Antibody substitutions against a type 3 secretion system pilotin

The target is a type 3 secretion system pilotin from Gammaproteobacteria.

Target sequence: MLLPLALLLGGCVSQPAPMSPKVTVGGSVGGVSLQARQAQLRLRLYAVVQGRMQTIAERRYRVSGLPLRYAFDLEVDRLEGEALYLRTELSWVGVAAVQASAWQQVAAGVDERVRLVRRDCFPNCTAARPEERSGND

Starting antibody Fv, with each chain numbered sequentially: VH: EVQLVESGGGLVQPGGSLRLSCEASEITFRYKFSNWVRQAPGKGLEWVSIIDDGGLIFYADSVKGRFTISRDNSKNTMYLQMNSLRAEDTAVYYCARGGEMFVFSFWGQGTLVTVSS VL: QSVLTQPPSVSAAPGQKVTISCSGSSSINDDENVSWYQQLPGTAPKLLIYDTSVRRSGIPDRFSGSKSGTSATLGITGLQTGDEADYYCGTEDDKVPEIVFGGGTKLTVL

Computed backbone of the complex, before any changes:
């Protein structure tokens, strides 16, 4: 018999709090060709928590093709009514360097399409190509 | 050649205000992120604020609520409005830009802000 | 709050090799990238290395970067007197979107 003691104490039984509603932040990631390579996508979801922007969730996907469907299932209480931001980074498996990335504001309940922006060194960011454009190009 | 030129530094009393500017000579389209980084005399580097080309903005906790970063794309210029200045804000302020959020490919030569009573 | 620790100074003779370490309690593992900056006396910092090991264009290959465990390393071979500078590592904080710099290392070439 597994009864919470609060349920046995009478007419004002302590009820479990209602489970917080959940919302989904999700969509697709695309905008570059993986050129038959294996890649890792790192997705970080940020929110303002007590006045400070913080990572509130992270997802990692190993992929061989795009688009990728992604999702974060979050309790509404964790969102505190603040704006959400999604940071997406693509790297090749076995290579630490970011090849393409995106940063964008997102909303729950919206199909949020991420379009990766290639770095200048894409797809060979370990080749020491500068990430800036100069007037010498 | 890429050049970033800061201006607007000077001597100010605690509680005062200054506005810094950073003008880029040739870069308008490739550098997504613009940053302010400061260095107190004889000390290390401290990141202050970032703005991207879409208007996303972040601040270090030490300046939040007092400093405002902004950008005027028609002038290829970034600004830092500094209010309620404190002695610990004394530093050389560098503008730094790049295509990655926290990778600083280009730096200006800095502008000195001195906050002293 | 993340802290990056660097030795305050290192020294070596011209032509030799030196390494500069950068270690942190919370910034570090396989997925966090490290950048390295050189600051010559009286000048602004200059990017040497980004993404832990990728040299910026125009930086000689005697500069190298690597990472192992919770520590990153800048290596400089064939030391020249013009390498005498302060060197800073930087990495993004693991929780908030900001960069943290190490305290800096003064390199003296004797």
């Amino acid at each position: 018999m597994l009864l919470p003691l609060a349920l046995l104490l009478g007419g004002c039984v302590s009820q479990p709090a209602p489970m917080s509603p959940k919302v989904t932040v999700g969509g697709s990631v695309g905008g570059v060709s993986l050129q038959a390579r294996q890649a890792q996508l790192r997705l970080r979801l940020y929110a303002v928590v007590q006045g400070r922007m913080q990572t509130i969730a992270e997802r990692r996907y190993r992929v061989s093709g795009l688009p990728l469907r992604y999702a974060f299932d979050l309790e509404v209480d964790r969102l505190e009514g603040e704006a959400l931001y999604l940071r997406t980074e693509l790297s090749w498996v076995g290579v630490a360097a970011v090849q393409a990335s995106a940063w964008q504001q997102v909303a729950a309940g919206v199909d949020e399409r991420v379009r990766l922006v290639r770095r200048d060194c894409f797809p060979n960011c370990t080749a020491a190509r500068p990430e800036e454009r100069s007037g010498n190009d | 050649e890429v050049q970033l030129v800061e201006s607007g530094g000077g001597l100010v009393q605690p509680g005062g205000s200054l506005r810094l500017s950073c003008e880029a000579s040739e870069i308008t389209f490739r550098y997504k992120f613009s940053n302010w980084v400061r260095q107190a005399p004889g000390k290390g580097l401290e990141w202050v604020s970032i703005i991207d080309d879409g208007g996303l903005i972040f601040y270090a906790d030490s300046v939040k609520g007092r400093f405002t970063i902004s950008r005027d794309n028609s002038k290829n210029t970034m600004y830092l409005q500094m209010n309620s200045l404190r002695a610990e804000d004394t530093a050389v302020y560098y503008c730094a830009r790049g295509g990655e959020m926290f990778v600083f490919s280009f730096w200006g030569q800095g502008t000195l802000v001195t906050v002293s009573s | 709050q993340s802290v990056l620790t660097q030795p305050p100074s290192v020294s070596a003779a011209p032509g030799q090799k030196v390494t500069i370490s950068c270690s942190g309690s919370s910034s570090i593992n396989d997925d966090e990238n490290v950048s390295w900056y050189q600051q010559l006396p009286g000048t602004a910092p200059k990017l040497l290395i980004y993404d832990t090991s990728v040299r910026r264009s125009g930086i000689p290959d005697r500069f190298s970067g690597s990472k192992s465990g919770t520590s990153a390393t800048l290596g400089i071979t064939g030391l020249q007197t013009g390498d005498e500078a302060d060197y800073y590592c930087g990495t993004e904080d693991d929780k908030v979107p900001e960069i943290v710099f190490g305290g800096g290392t003064k390199l003296t070439v004797l």

All structures and changes in binding described here come from computer prediction, with no laboratory measurement behind them.

The first candidate changes E to N at position 26 and R to N at position 30 in VH CDR1, and D to Q at position 51 in VL CDR2. VH E26 has no consistent contact and VH R30 only grazes target D120, while VL D51 rests against target A97 and forms a salt bridge with R119. Predicted affinity falls, so the starting design remains the reference, the best design so far. No reliable binding mode emerges. Glutamine cannot replace the charge that pairs with R119, a plausible cause, although the VH substitutions may contribute.

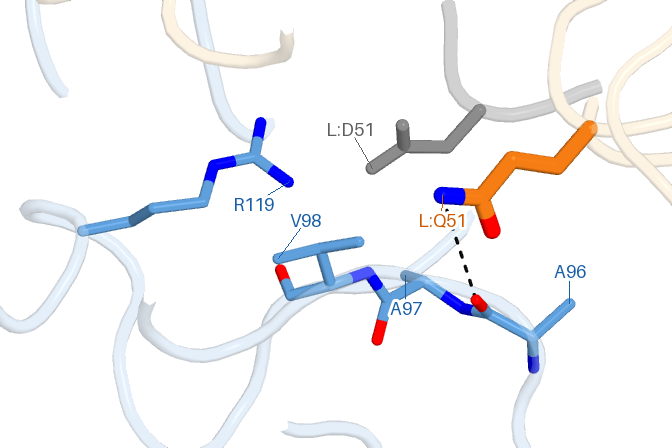
VL D to Q at position 51 near target A97, V98 and R119, with the old side chain in gray, the new one in orange and target residues in blue. Only one of the repeated predictions is pictured each time, with dashes for its possible hydrogen bonds; some don't hold up in repeat predictions, and the text doesn't count them.

The next candidate alters CDR1 in both chains: Y to H at position 31 of VH and D to Y at position 31 of VL. VH Y31 lies against target R133 and hydrogen bonds to its backbone. VL D31 has a backbone hydrogen bond with target R42 and a salt bridge with R60. The calculation disfavors the pair and cannot place the antibody with confidence. A bulky, neutral tyrosine may suit these arginines poorly, but the two effects cannot be separated.

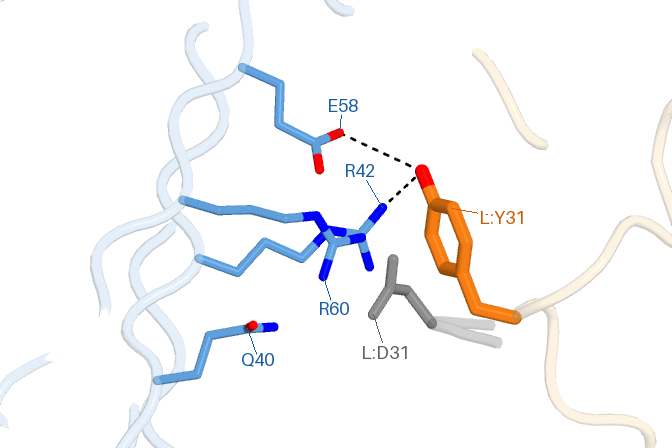
VL D to Y at position 31, with target R42, E58 and R60.

Another candidate stays within VH, with Y to E at position 31 and V to R at position 103. Y31 is the partner of target R133, whereas V103, in CDR3, makes no lasting contact. Predicted affinity drops, again without a trustworthy pose. Losing the tyrosine could matter, as could bringing an arginine toward an arginine-rich target, but there are no contacts to decide the question.

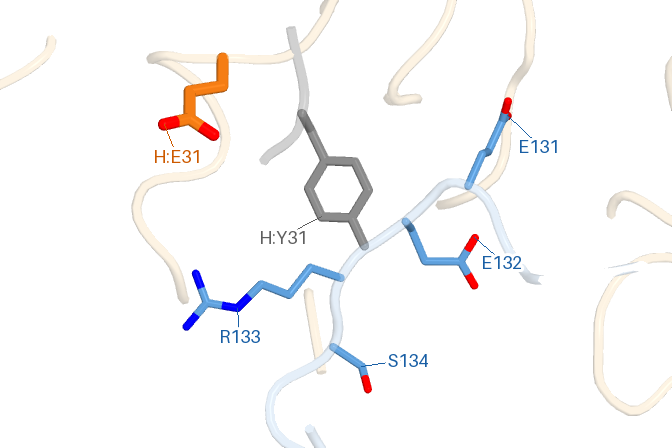
VH Y to E at position 31, overlaid on the earlier design's pose, near target E132 and R133.

In VL CDR3, the next substitution is P to F at position 97, where the proline sits against target Y46 and M53. This candidate is favored by the calculation and becomes the reference. The pose shifts, and F97 keeps both neighbors, reaches target W103 and forms a backbone-to-backbone hydrogen bond with M53. The larger ring probably covers this hydrophobic patch more fully. Phenylalanine also has the backbone NH that proline lacks, which may help it pair with the target strand.

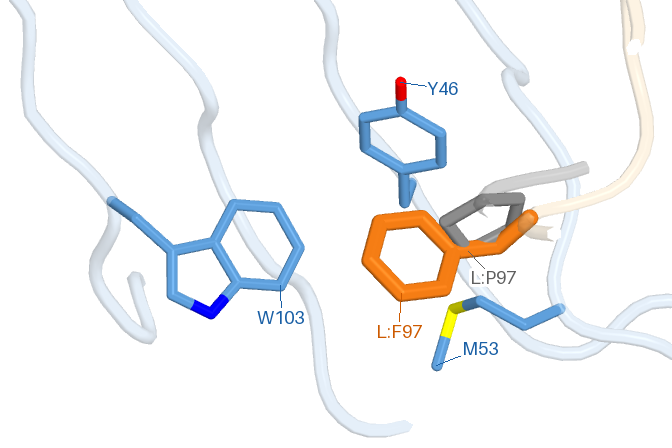
VL P to F at position 97, with target Y46, M53 and W103.

The following candidate combines F to L at position 58 in VH CDR2, G to E at position 99 in VH CDR3, and D to N at position 31 of VL. VH F58 touches target M53, Y85 and W103, and VH G99 has a backbone hydrogen bond with target E132. VL D31 contacts target R42 and pairs with R60, though it also lies near the negative E58. Predicted affinity is about unchanged, and the reference stands. In a shifted pose, VH L58 retains only M53, VH E99 finds no stable partner and VL N31 just brushes R42. New contacts from VH F33 and D52 to target W103 may offset these losses.

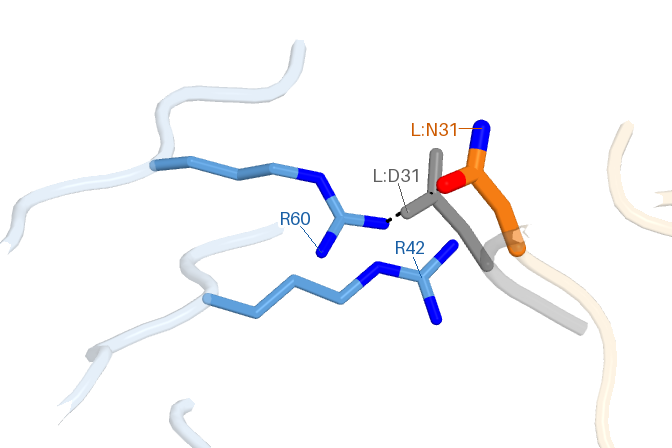
VL D to N at position 31, with target R42 and R60.

Next come two VL substitutions, Y to H at position 50 in the framework and E to R at position 98 in CDR3. Y50 leans on target R129 and hydrogen bonds to its backbone, while E98 forms a salt bridge with target R52. Predicted affinity rises, and both are carried forward. VL H50 now hydrogen bonds to target R119, and VH E100 gains a hydrogen bond to target S101. VL R98, however, puts a positive charge beside target R52, which the contacts give no reason to prefer. The new hydrogen bonds may outweigh that cost, but neither substitution can be credited alone.

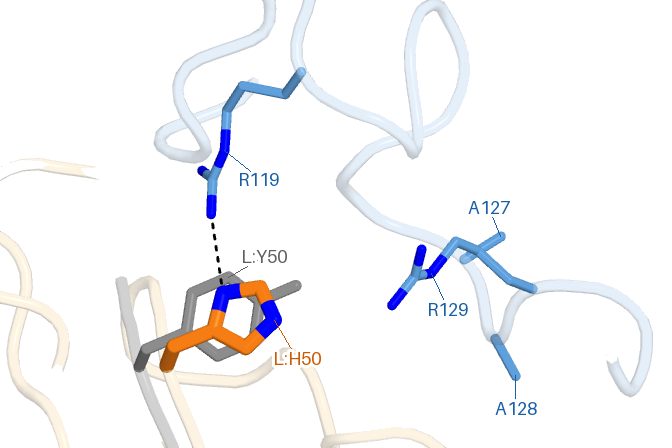
VL Y to H at position 50, with target R119, A128 and R129.

VH F to L at position 58 is now tried by itself, replacing the ring that spans target M53, Y85 and W103. The calculation disfavors it. L58 reaches only M53, the pose moves, and VL E92 loses its salt bridge to target R44. Leucine is hydrophobic but seems too small to cover this patch. The earlier neutral result probably depended on the accompanying substitutions or the different reference.

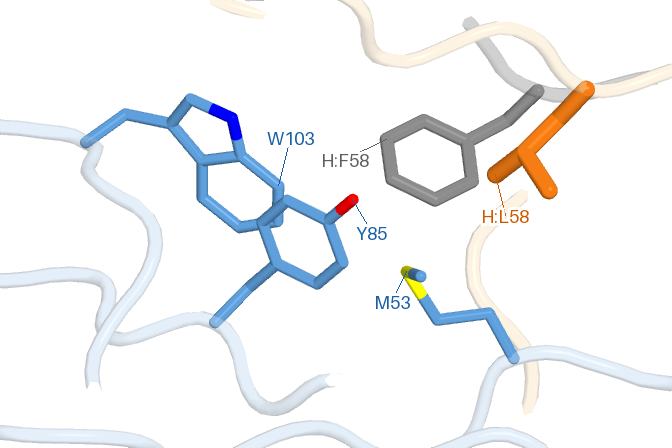
VH F to L at position 58, with target M53, Y85 and W103.

The next candidate has E to V at position 100 in VH CDR3. The glutamate hydrogen bonds to target S101 and both rests on and forms a salt bridge with R119. Predicted affinity holds roughly level, so the reference is kept. V100 gives up the polar interactions but still lies against R119, while VH L56 picks up target Q104 and VL S57 picks up R129. The charge appears dispensable here, perhaps because VL D51 already pairs with R119.

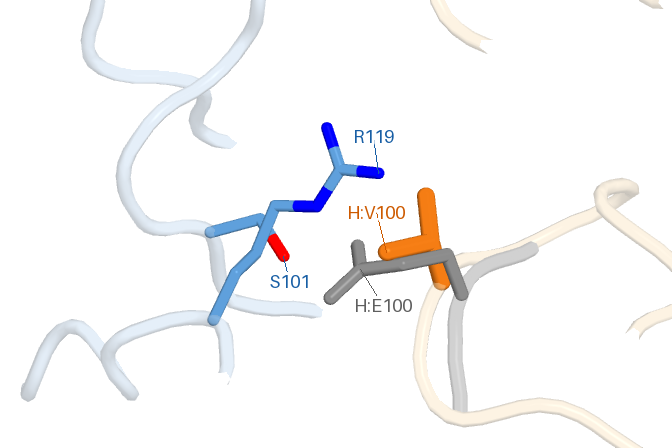
VH E to V at position 100, with target S101 and R119.

That substitution, VH E to V at position 100, is then paired with K to T at position 95 in VL CDR3. Alongside the glutamate's contacts with target S101 and R119, this involves VL K95, whose backbone hydrogen bonds to that of target T55. Predicted affinity falls sharply. V100 still touches R119, but T95 only skims target M53, Q54 and T55, the pose shifts, and VL H50 loses its bond to R119. Since valine alone is neutral, threonine is implicated, at least in this combination. Its branching near the backbone may alter how the loop sits.

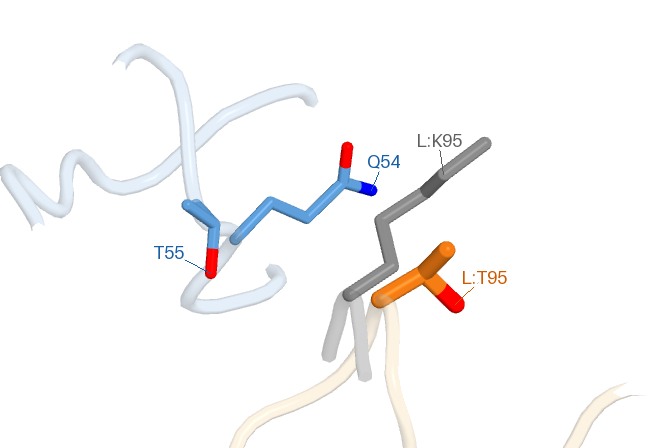
VL K to T at position 95, with target Q54 and T55.

Another combination joins G to D at position 99 and E to V at position 100 in VH with S to N at position 53 in VL CDR2. In the reference, only E100 of these has consistent contacts, with target S101 and R119. Predicted affinity rises, and all three enter the reference. VH D99 forms a salt bridge with target R119 and hydrogen bonds to the backbone of D120, despite the nearby like charge. V100 stays against R119, and VL N53 has no regular partner. Moving the acid one position along is the likeliest explanation, though D99 is never tested alone. Charge by itself may not suffice, since the longer glutamate found no partner there in an earlier setting.

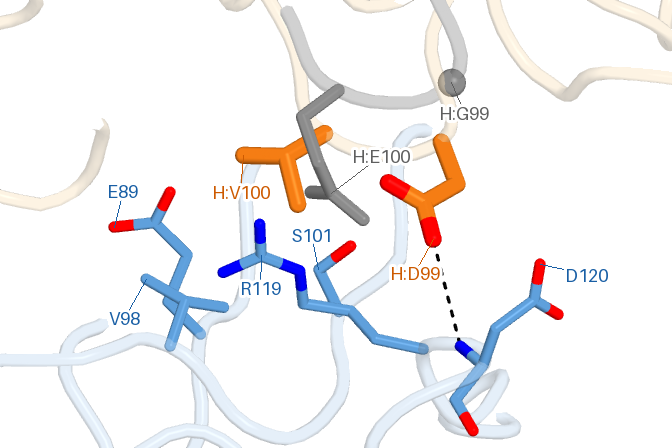
VH G to D at position 99 and E to V at position 100, with target S101, R119 and D120.

The next candidate makes three VL substitutions: D to Y at position 51, E to Q at position 92 in CDR3, and K to T at position 95. D51 touches target A97, bonds to the V98 backbone and pairs with R119. E92 forms salt bridges with target R44 and R87, and K95 bonds to the T55 backbone. The calculation strongly disfavors this candidate and yields no dependable pose. Neutralizing acids that face separate arginine sites is probably costly, and threonine may add to the loss.

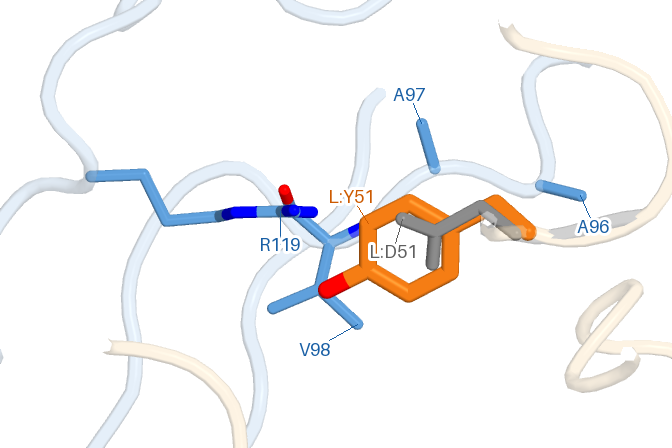
VL D to Y at position 51, overlaid on the earlier design's pose, near target A97, V98 and R119.

In VH, the following candidate changes L to F at position 56, F to I at position 58 and D to P at position 99. L56, in CDR2, touches target Y85, W103 and Q104, F58 covers M53, Y85 and W103, and D99 engages R119 and D120. The result is a fall in predicted affinity. In a shifted pose, F56 takes up the patch that F58 covered, I58 keeps only M53, and P99 loses the aspartate's contacts. VL H50 and D51 also lose hydrogen bonds to target R119 and V98. Relocating the ring apparently cannot make up for the combined losses.

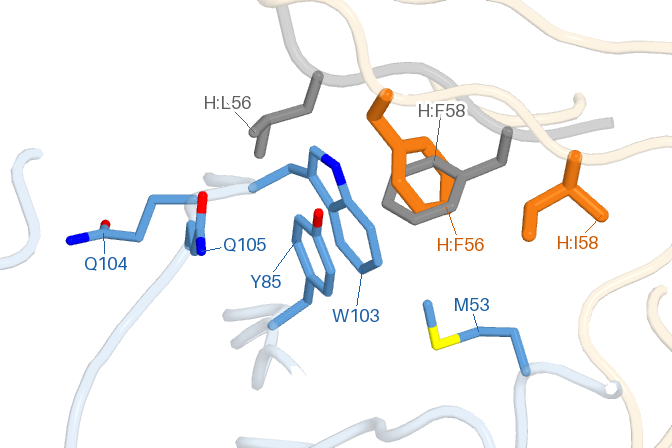
VH L to F at position 56 and F to I at position 58, with target M53, Y85 and W103.

Three larger side chains are tried next in VL: V to Y at position 54 and S to Y at position 57 in CDR2, and V to M at position 96 in CDR3. V54 lightly touches target A97 and C125, S57 has no persistent contact, and V96 rests on target R52. The candidate is disfavored by the calculation. Y54 reaches target A96, A97 and T126, Y57 meets A128, and M96 adds Q54. Yet hydrogen bonds vanish from VH D99, VL H50 and VL D51, suggesting that the added bulk disturbs the network around target R119.

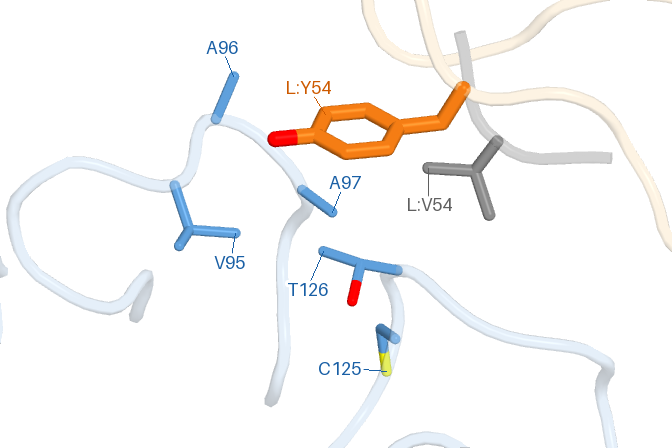
VL V to Y at position 54, with target A96, A97, C125 and T126.

A further candidate pairs G to D at position 54 in VH CDR2 with K to T at position 95 of VL. G54 has no regular contact, and K95 bonds to the backbone of target T55. Predicted affinity declines. D54 finds no partner, while T95 keeps the backbone bond and touches target Q54, so local contacts do not explain the result. Elsewhere, VH D99 loses its hold on target R119 and D120, which may reflect an indirect effect of either substitution.

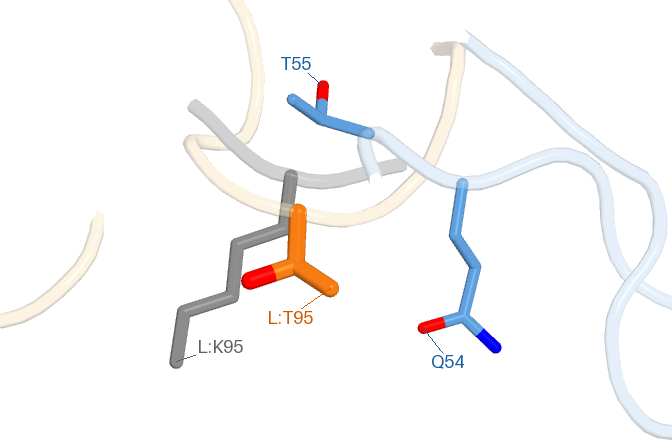
VL K to T at position 95, with target Q54 and T55.

The best design overall carries G to D at position 99 and E to V at position 100 in VH. In VL it has Y to H at position 50, S to N at position 53, P to F at position 97 and E to R at position 98. Its predicted affinity is far higher than that of the starting design, and its interface is modelled with confidence.

Final sequence: VH: EVQLVESGGGLVQPGGSLRLSCEASEITFRYKFSNWVRQAPGKGLEWVSIIDDGGLIFYADSVKGRFTISRDNSKNTMYLQMNSLRAEDTAVYYCARGDVMFVFSFWGQGTLVTVSS VL: QSVLTQPPSVSAAPGQKVTISCSGSSSINDDENVSWYQQLPGTAPKLLIHDTNVRRSGIPDRFSGSKSGTSATLGITGLQTGDEADYYCGTEDDKVFRIVFGGGTKLTVL

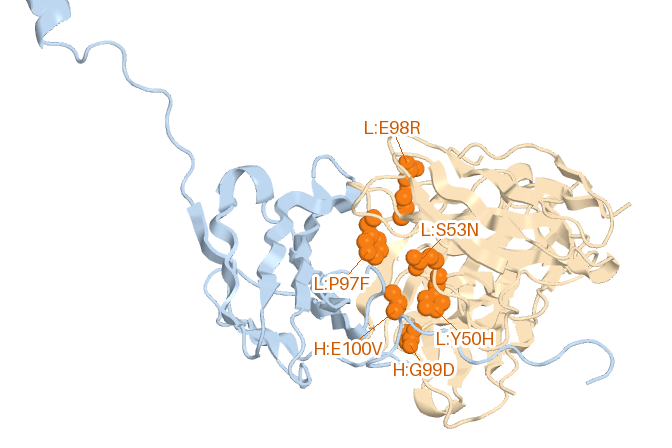
The whole final complex, with the target in pale blue, the antibody in pale orange and side chains that differ from the start as orange spheres.

Against this target, the predictions favor aromatic rings at VH 58 and VL 97, covering the patch formed by target Y46, M53, Y85 and W103, with support from VH L56 and M101. They also favor acids facing the target's arginines: VH D99 and VL D51 at R119, VL E92 at R44 and R87, VL E32 at R42 and R44, VL D31 at R60, and VH D61 at R52. Near R119, the preferred design has a hydrogen-bonding histidine at VL 50 and tolerates valine at VH 100, while VL K95 and F97 pair their backbones with the target strand at T55 and M53.

The clearest things to avoid are a smaller aliphatic side chain at VH 58 and threonine at VL 95. With less certainty, since the evidence comes from combined substitutions, the predictions also argue against neutralizing VL D51 or E92 and against adding bulk in VL CDR2 at the expense of the hydrogen bonds around target R119.